The target is Sigma-70 region 2 from Sphingobacterium nematocida.

Target sequence: MIVKTNMPTTIDTYWDKFLNGDKFAFEQIYRSLVPQLYEYGMRHYKDETLVRDAIQDVFVKFWESRAKLKNITSPKHYLLVAMKKRP

Starting nanobody, numbered sequentially along the chain: QVQLQESGGGLVQPGGSLRLSCAASGSISSIDSMGWYRQAPGKQREPVAISLLGRLLFYAEPVKGRFTISRDNAQNKVYLQMNSLKPEDTAVYYCWLGPFPSPVESWGQGTQVTVSS

Predicted starting complex, target first:
């Protein structure tokens, strides 16, 4: 029987500090999520310039809106949804 | 893969100034995250000044008001202007490029800054 354990992710480690305005916690979360958002964006936009713009926009808004994010369960999913909603 | 090379380190007296430069071997975008970290002997590498997403400027508390990060995207360079240097600023300074557009972040080899009488 294989026992799975839930290891803290970078996001789990830095989440509370991020919510409280810790800029370097935000940088850690950004670093852990950007590759995944880039992969998603290239599938959907098929244009690297649009992907770069989308990622910048959603992460800047993520930082600015951090006070509203204390109850979300998946920051990755939240950001992916934000990318989908862009025109 | 972008290669990063720092320059401008050296020995300086307390109260002096240095300007670090970081040259990138490939194109960098105005929205790429870049910055400077430092590591003093026996300590962990720590962030100093980060330009995140090309828009958000973060400085470590000990350097606020004394250090300024800037970038020249046309020349693929990042700078750190260090004023009012203190002995506590003595460290190897590393240029950093975040994991965008590539999924792999890049680090320079480091440049020594020594602040002493």
């Amino acid at each position: 029987m294989i026992v799975k354990t839930n290891m803290p992710t970078t996001i789990d480690t830095y989440w509370d500090k991020f919510l409280n305005g810790d800029k370097f916690a935000f940088e850690q979360i950004y670093r852990s999520l950007v590759p995944q958002l880039y992969e998603y964006g290239m599938r959907h936009y098929k244009d690297e310039t649009l992907v770069r713009d989308a990622i910048q926009d959603v992460f800047v808004k993520f930082w600015e809106s951090r006070a509203k994010l204390k109850n979300i369960t998946s920051p990755k999913h939240y950001l992916l949804v934000a990318m989908k909603k862009r025109p | 893969q972008v290669q990063l090379q720092e320059s401008g380190g050296g020995l300086v007296q307390p109260g002096g100034s240095l300007r670090l430069s970081c040259a990138a071997s490939g194109s960098i975008s105005s929205i790429d995250s870049m910055g400077w970290y430092r590591q003093a002997p026996g300590k962990q590498r720590e962030p100093v000044a980060i330009s995140l997403l090309g828009r958000l400027l973060f400085y470590a508390e000990p350097v606020k008001g004394r250090f300024t990060i800037s970038r020249d995207n046309a020349q693929n360079k990042v700078y750190l202007q260090m004023n009012s240097l203190k002995p506590e600023d003595t460290a190897v300074y590393y240029c950093w490029l975040g994991p965008f557009p590539s999924p792999v972040e890049s680090w320079g080899q480091g440049t020594q800054v020594t602040v002493s009488s």

Every structure and outcome here is a prediction, and none rests on a binding measurement.

## Round 1: Pro101Tyr

Pro101Tyr, in CDR3, seems not to matter for predicted binding. The proline packs against target Arg52, whereas the tyrosine meets target Tyr38. Binder Asp32 also loses its salt bridge to Arg52, so the new aromatic contact may only offset what is lost. The starting design remains the baseline.

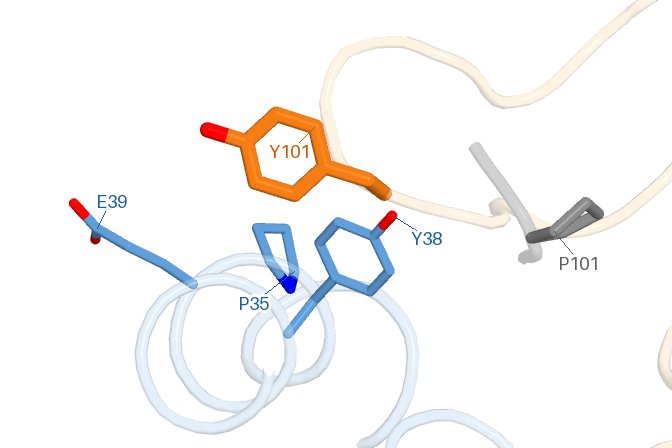
Pro101Tyr near target Pro35, Tyr38 and Glu39, with the old binder overlaid on the new pose (old side chain gray, new orange, target blue). These views use one predicted model apiece and draw its polar contacts as dashes; some don't hold up in repeat predictions, and the text doesn't count them.

## Round 2: Pro103Met

The binding prediction for Pro103Met in CDR3 is no change. Proline only grazes target Pro35, while the longer methionine lies against both Pro35 and Tyr38. Binder Ser33, however, lets go of target Tyr30, perhaps cancelling the benefit. Pro103 stays.

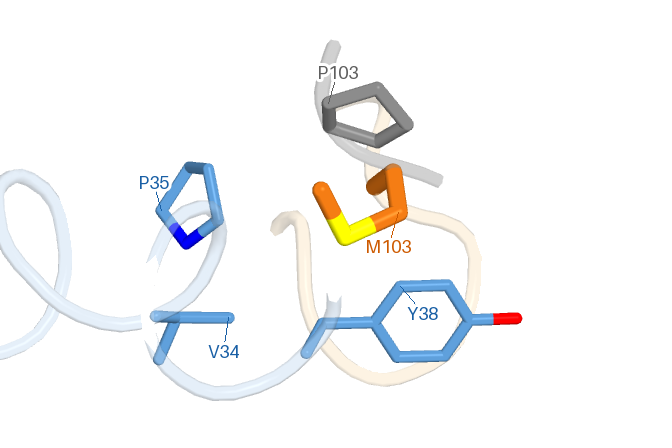
Pro103Met beside target Val34, Pro35 and Tyr38.

## Round 3: Ser33Thr, Leu53Phe and Phe58Tyr

Against the baseline, the variant with Ser33Thr, Leu53Phe and Phe58Tyr loses on predicted affinity. Originally, Ser33 in CDR1 hydrogen-bonds to target Tyr30. In CDR2, Leu53 sits against target Phe26, Tyr30, Gln56 and Phe59, and Phe58 covers target Lys23, Phe24 and Phe26. All three replacements add bulk, which may crowd the interface, but the variant cannot be placed reliably enough to tell. It is dropped.

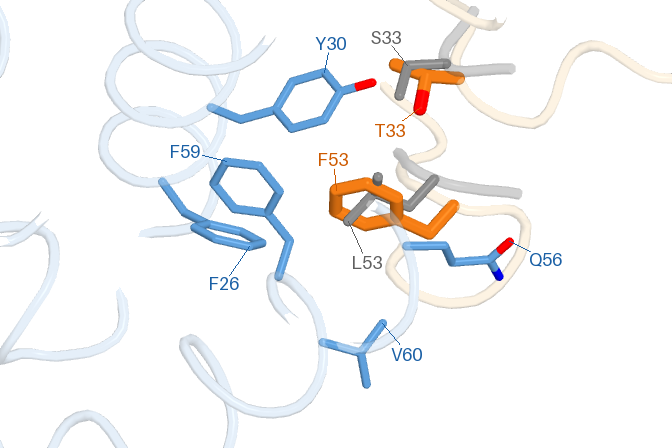
Leu53Phe and Ser33Thr with target Phe26, Tyr30, Gln56, Phe59 and Val60.

## Round 4: Phe100Gln

Phe100Gln and the baseline finish level in modelled binding. This CDR3 phenylalanine rests on target Val34, Tyr38, Arg52 and Ile55, and glutamine exchanges all that packing for a hydrogen bond to target Tyr30. The ring is apparently less essential than its contacts suggest, though it is retained.

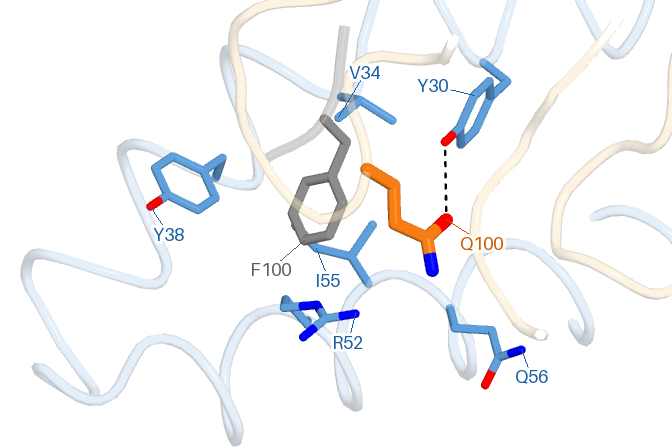
Phe100Gln among target Tyr30, Val34, Tyr38, Arg52, Ile55 and Gln56.

## Round 5: Trp96Arg

Trp96Arg, in CDR3, is predicted to help binding. Tryptophan lies against target Glu27 and Arg31 without complementing either charge. Arginine forms a salt bridge with Glu27, a plausible source of the gain. Nearby, binder Asp32 takes over the hydrogen bond to target Tyr30, and Ser33 turns to target Arg31. This variant becomes the baseline.

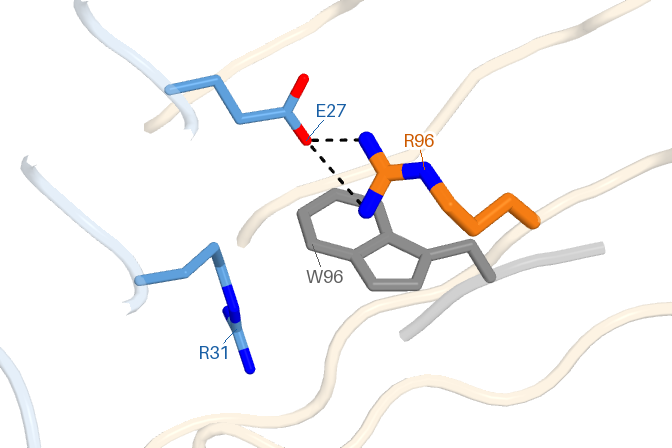
Trp96Arg facing target Glu27 and Arg31.

## Round 6: Asp32Glu, Ser33Pro and Val104Ile

The computed binding verdict on Asp32Glu, Ser33Pro and Val104Ile together is a loss. In CDR1, Asp32 hydrogen-bonds to target Tyr30 and pairs with target Arg31, but the longer glutamate holds neither. Pro33 packs against both, yet cannot donate the serine's hydrogen bond. Position 104 in CDR3 goes from marginal contact to nothing lasting. The missing polar bonds may be responsible, though no mutation is tested alone. All three are discarded.

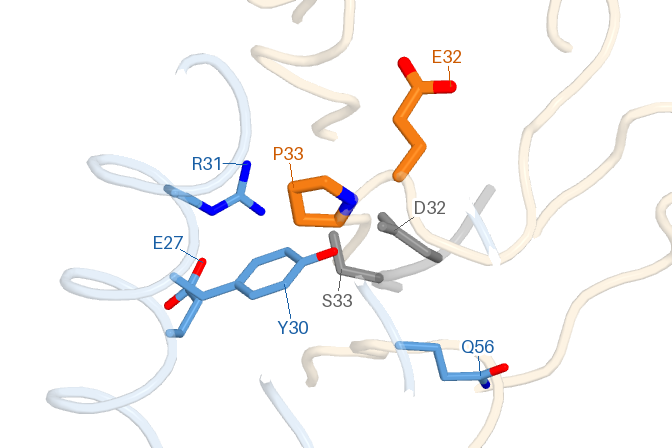
Ser33Pro and Asp32Glu near target Glu27, Tyr30, Arg31 and Gln56.

## Round 7: Leu56Phe, Phe58Ala and Pro101Tyr

Combining Leu56Phe, Phe58Ala and Pro101Tyr beats the baseline on predicted affinity. In CDR2, Phe56 keeps the leucine's contacts with target Phe26 and Trp63 and adds Val60, covering more of this hydrophobic patch. Ala58, though small, touches target Lys23 and Phe24, where the phenylalanine in this baseline reaches only Lys23. Tyr101 gives up the proline's contact with target Tyr38 and just brushes Pro35.

Since Pro101Tyr alone was neutral, the CDR2 pair is the likelier cause. All three enter the baseline.

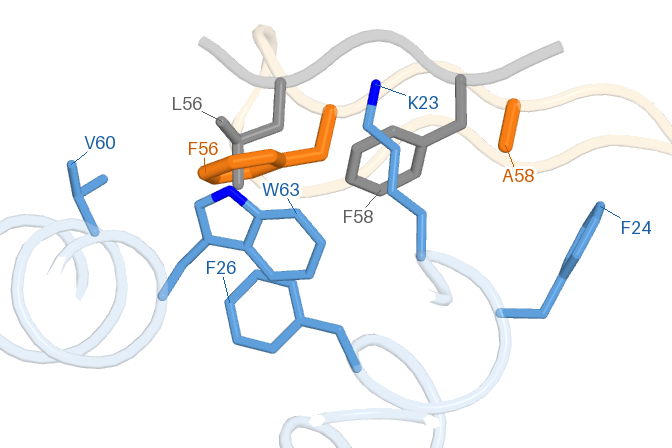
Leu56Phe and Phe58Ala against target Lys23, Phe24, Phe26, Val60 and Trp63.

## Round 8: Pro99Glu

Between Pro99Glu and the baseline, modelled binding is a tie. Neither residue at this CDR3 position holds a lasting contact with the target, so the added charge has no direct partner. Salt bridges appear elsewhere, including binder Glu105 with target Arg31, without a net benefit. Pro99 is kept.

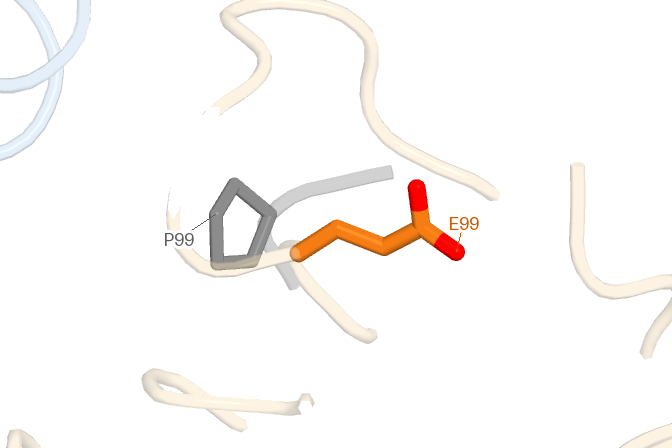
Pro99Glu, with the old binder overlaid on the new pose and no target residue close enough to draw.

## Round 9: Phe56Thr

Phe56Thr appears to hurt predicted binding. The ring spans target Phe26, Val60 and Trp63, whereas the small, polar threonine touches only target Lys23. A new backbone hydrogen bond from binder Leu57 to Lys23 does not make up the difference. The patch probably needs a sizeable hydrophobic partner, and Phe56 stays.

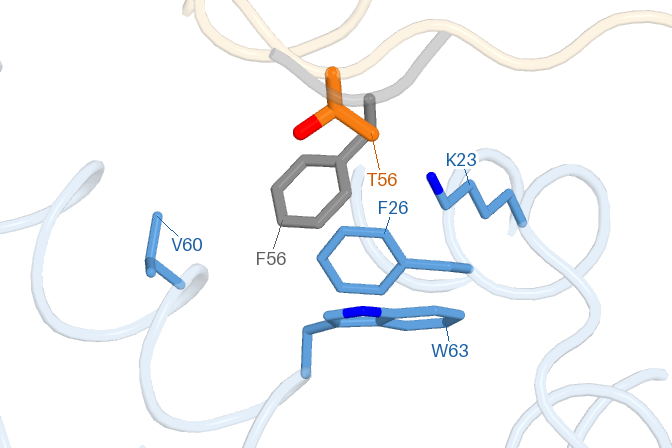
Phe56Thr with target Lys23, Phe26, Val60 and Trp63.

## Round 10: Arg55Ile

For Arg55Ile in CDR2, the prediction is unchanged binding. Arginine leans on target Val60, and isoleucine leans on target Gln56 instead. One packing contact replaces another, suggesting that the positive charge contributes little here. The baseline stands.

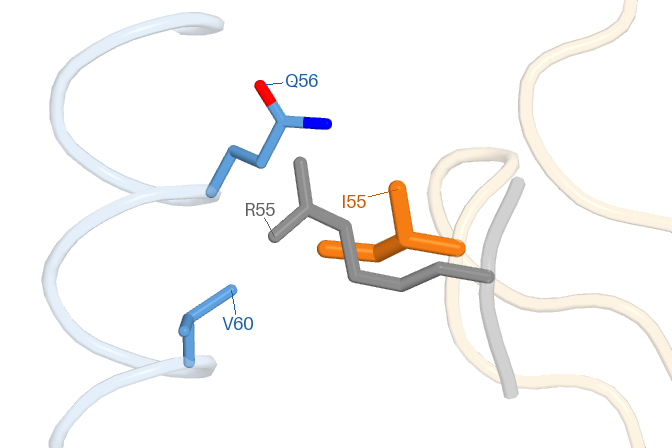
Arg55Ile beside target Gln56 and Val60.

## Round 11: Arg96Trp

The reversion Arg96Trp falls behind the baseline in predicted affinity. Tryptophan again lies on target Glu27 and Arg31. In this comparison the arginine shows no salt bridge and sits close to the like-charged Arg31, so the contacts do not explain the loss. Still, the swap favors arginine in both directions, and it is retained.

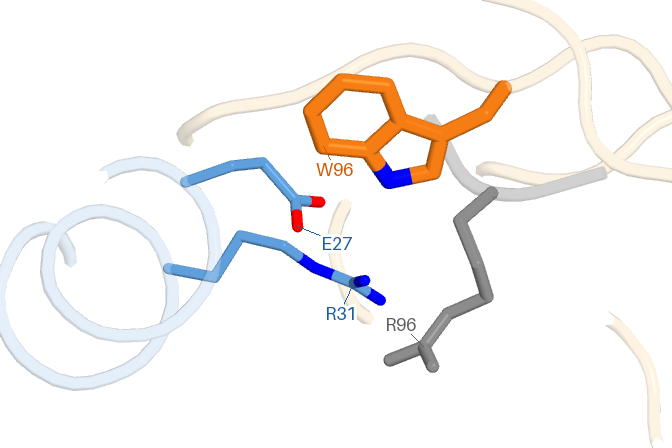
Arg96Trp next to target Glu27 and Arg31.

## Round 12: Ser33Asp, Ala58Asn and Phe100Leu

With Ser33Asp, Ala58Asn and Phe100Leu, the advantage in modelled binding goes to the baseline. Asp33 hydrogen-bonds to target Tyr30, which serine hardly reaches here. Leu100 meets target Val34 and Arg52, where the phenylalanine has no stable hold in this model. Asn58 keeps alanine's contacts with target Lys23 and Phe24.

The added contacts leave the loss unexplained, although a larger, polar side chain against Phe24 could be costly. None is adopted.

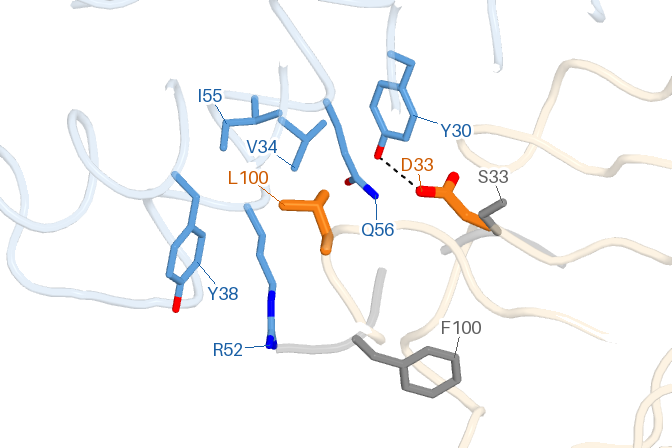
Phe100Leu and Ser33Asp near target Tyr30, Val34, Tyr38, Arg52, Ile55 and Gln56, with the old binder overlaid on the new pose.

## Round 13: Ile50Trp, Arg55Leu and Phe56Trp

Three CDR2 mutations, Ile50Trp, Arg55Leu and Phe56Trp, are predicted to hurt binding badly. Ile50 touches target Lys23, Phe24 and Glu27, but Trp50 keeps only Glu27. Trp56 holds target Phe26 and Trp63 while trading Val60 for Lys23, and Leu55 preserves the arginine's contact with target Val60. The nanobody shifts on the target, as though two bulky indoles cannot fit, but the blame cannot be divided. The set is rejected.

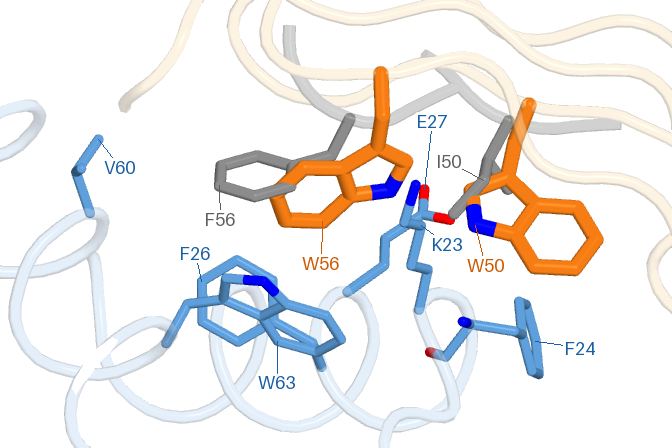
Phe56Trp and Ile50Trp with target Lys23, Phe24, Phe26, Glu27, Val60 and Trp63.

## Round 14: Asp32Val

The computed effect of Asp32Val on binding is neutral. Valine forfeits the aspartate's salt bridge with target Arg52 and finds no steady partner. Its binder neighbor Ile31 may compensate by packing on target Arg52 and Ile55 and forming a backbone hydrogen bond to Tyr30. Asp32 remains.

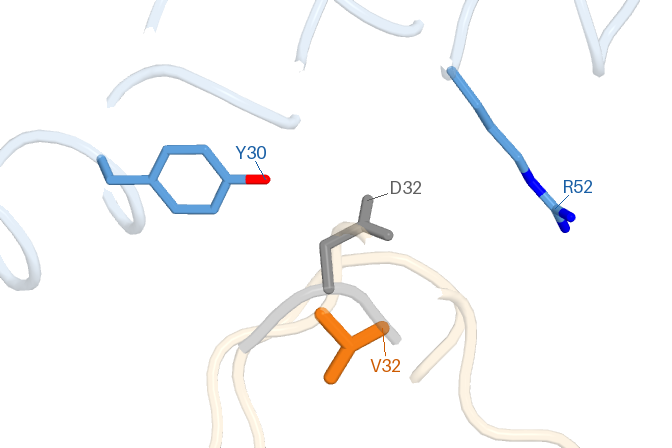
Asp32Val near target Tyr30 and Arg52.

## Round 15: Gly98Ser

Against the baseline, Gly98Ser in CDR3 wins on predicted affinity. Both residues only skim target Arg31, so the effect is probably indirect: serine allows fewer backbone conformations than glycine and may steady the loop. Binder Arg96 regains its salt bridge with target Glu27, binder Ser33 hydrogen-bonds to that same glutamate, and the backbone of binder Ser29 bonds to target Arg52. Ser98 joins the baseline.

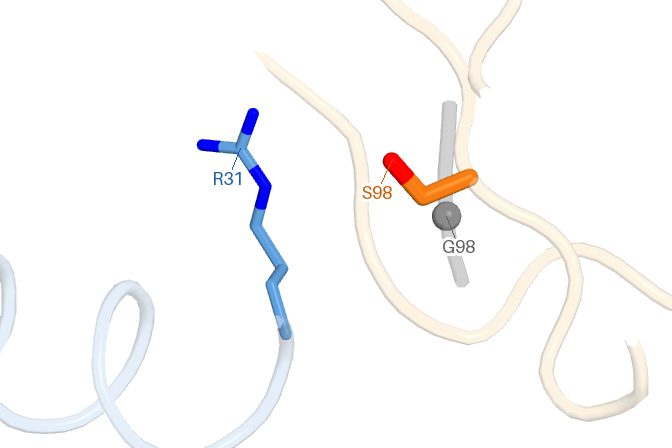
Gly98Ser beside target Arg31.

## Round 16: Leu53Phe, Arg55Trp and Arg96Asp

Set against Leu53Phe, Arg55Trp and Arg96Asp, the baseline has a large advantage in modelled binding. Phe53 adds target Phe59 and Val60 to the leucine's contacts, and Trp55 stays on Val60, but binder Phe56 loses its hold there. Asp96 pairs with target Arg31 in place of the arginine's bridge to Glu27, bringing a negative charge near that glutamate. Crowding, charge reversal or both could be responsible. The variant is dropped.

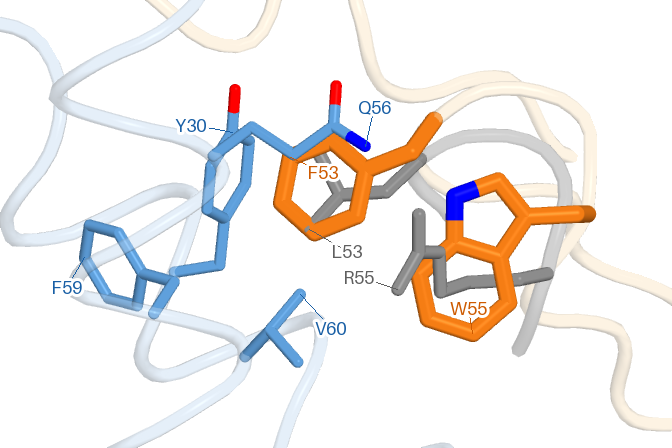
Leu53Phe and Arg55Trp with target Tyr30, Gln56, Phe59 and Val60.

## Round 17: Ala58Phe

Restoring the original ring with Ala58Phe sharply weakens predicted binding. Alanine touches only target Phe24, while phenylalanine also reaches Lys23 and Phe26. Yet hydrogen bonds from binder Ser29 to target Arg52 and from binder Asp32 to target Gln56 disappear. The ring may act as a wedge, gaining local contact while unseating CDR1. This isolated change supports keeping Ala58.

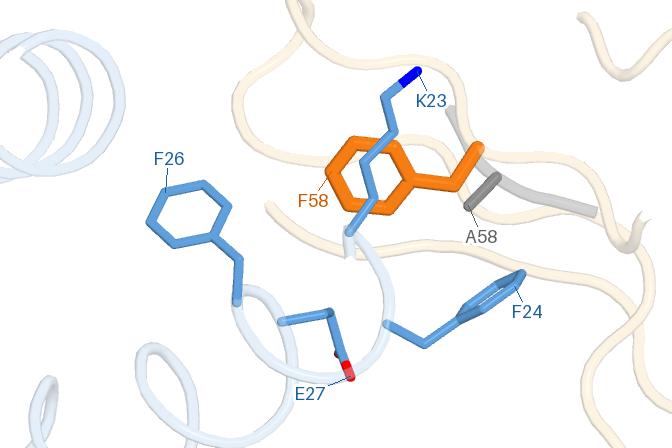
Ala58Phe against target Lys23, Phe24, Phe26 and Glu27.

## Round 18: Asp32Arg, Ala58Met and Tyr59His

The binding prediction for Asp32Arg, Ala58Met and Tyr59His is a large loss. Arg32 keeps the hydrogen bond to target Gln56 but cannot pair with target Arg52. Met58 extends to target Lys23, and binder Ser29 again loses its bond to Arg52. His59, like the tyrosine, scarcely meets target Phe24. Bulk at 58 and charge repulsion at 32 are both plausible causes. The baseline is unchanged.

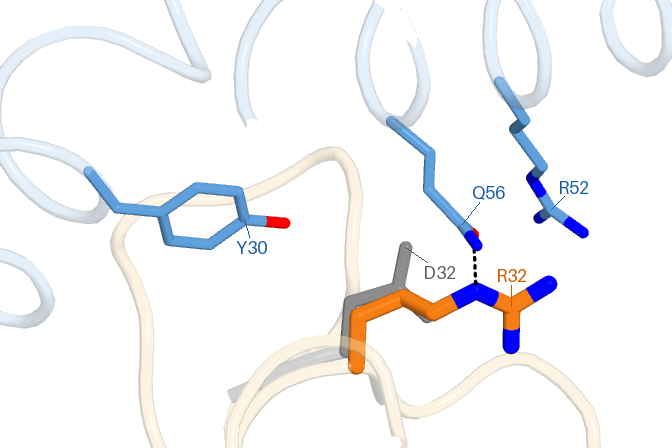
Asp32Arg near target Tyr30, Arg52 and Gln56.

## Round 19: Tyr59Val

Tyr59Val, in CDR2, ties with the baseline on predicted affinity. Both side chains only graze target Phe24, so removing the ring presumably costs little. A hydrogen bond to target Gln56 passes from binder Asp32 to the backbone of binder Leu53. Tyr59 stays.

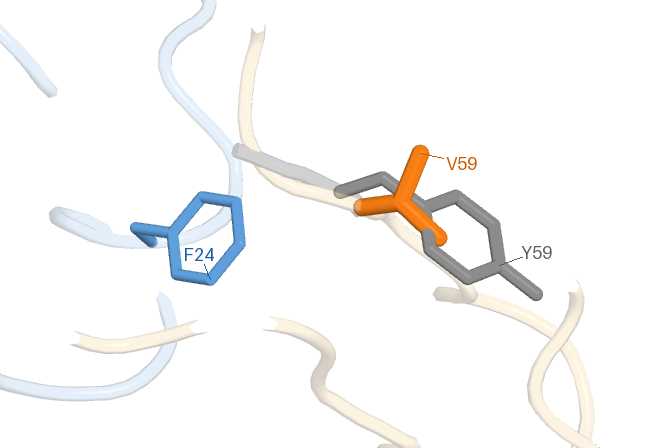
Tyr59Val beside target Phe24.

## The final design

The best design is the round 15 baseline, carrying Leu56Phe, Phe58Ala, Trp96Arg, Gly98Ser and Pro101Tyr. It is predicted to bind far better than the start, with a confidently modelled interface.

Final sequence: QVQLQESGGGLVQPGGSLRLSCAASGSISSIDSMGWYRQAPGKQREPVAISLLGRFLAYAEPVKGRFTISRDNAQNKVYLQMNSLKPEDTAVYYCRLSPFYSPVESWGQGTQVTVSS

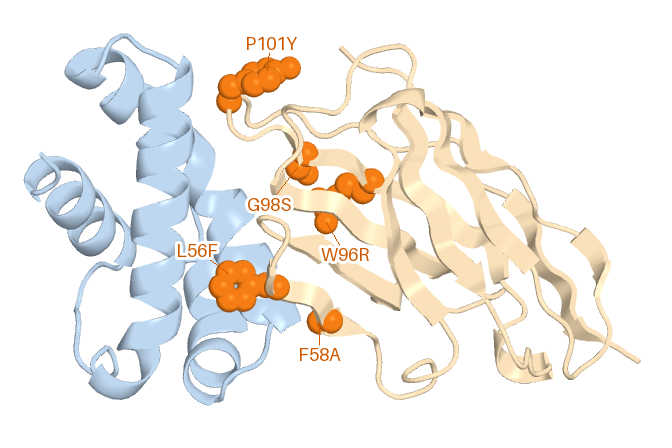
The final complex, with the target pale blue, the binder pale orange and side chains that differ from the start as orange spheres.

## What the target wants

The predictions favor a closely fitted, hydrophobic CDR2. Phenylalanine at binder position 56 covers target Phe26, Val60 and Trp63, while alanine suits position 58, opposite target Phe24. Binder Ile50, Leu52 and Leu53 complete the packing along target Phe24, Phe26 and Tyr30, and every variant that enlarges 50, 53 or 58 fares worse, though mostly in combination with other mutations.

In CDR3, the predictions favor arginine at 96, within reach of target Glu27, and serine over glycine at 98. Binder Ser33 also bonds to Glu27, and binder Glu105 and Asp32 pair with target Arg31 and Arg52, although Asp32 is replaceable by valine. Binder positions 55, 59, 99, 100, 101 and 103 each tolerate the single substitution tried.

The changes to avoid are bulk at 58, a small polar residue at 56, tryptophan at 96 and, less certainly, charge reversal at 32 or 96. Extra local contact is a poor guide when it disturbs the fit elsewhere.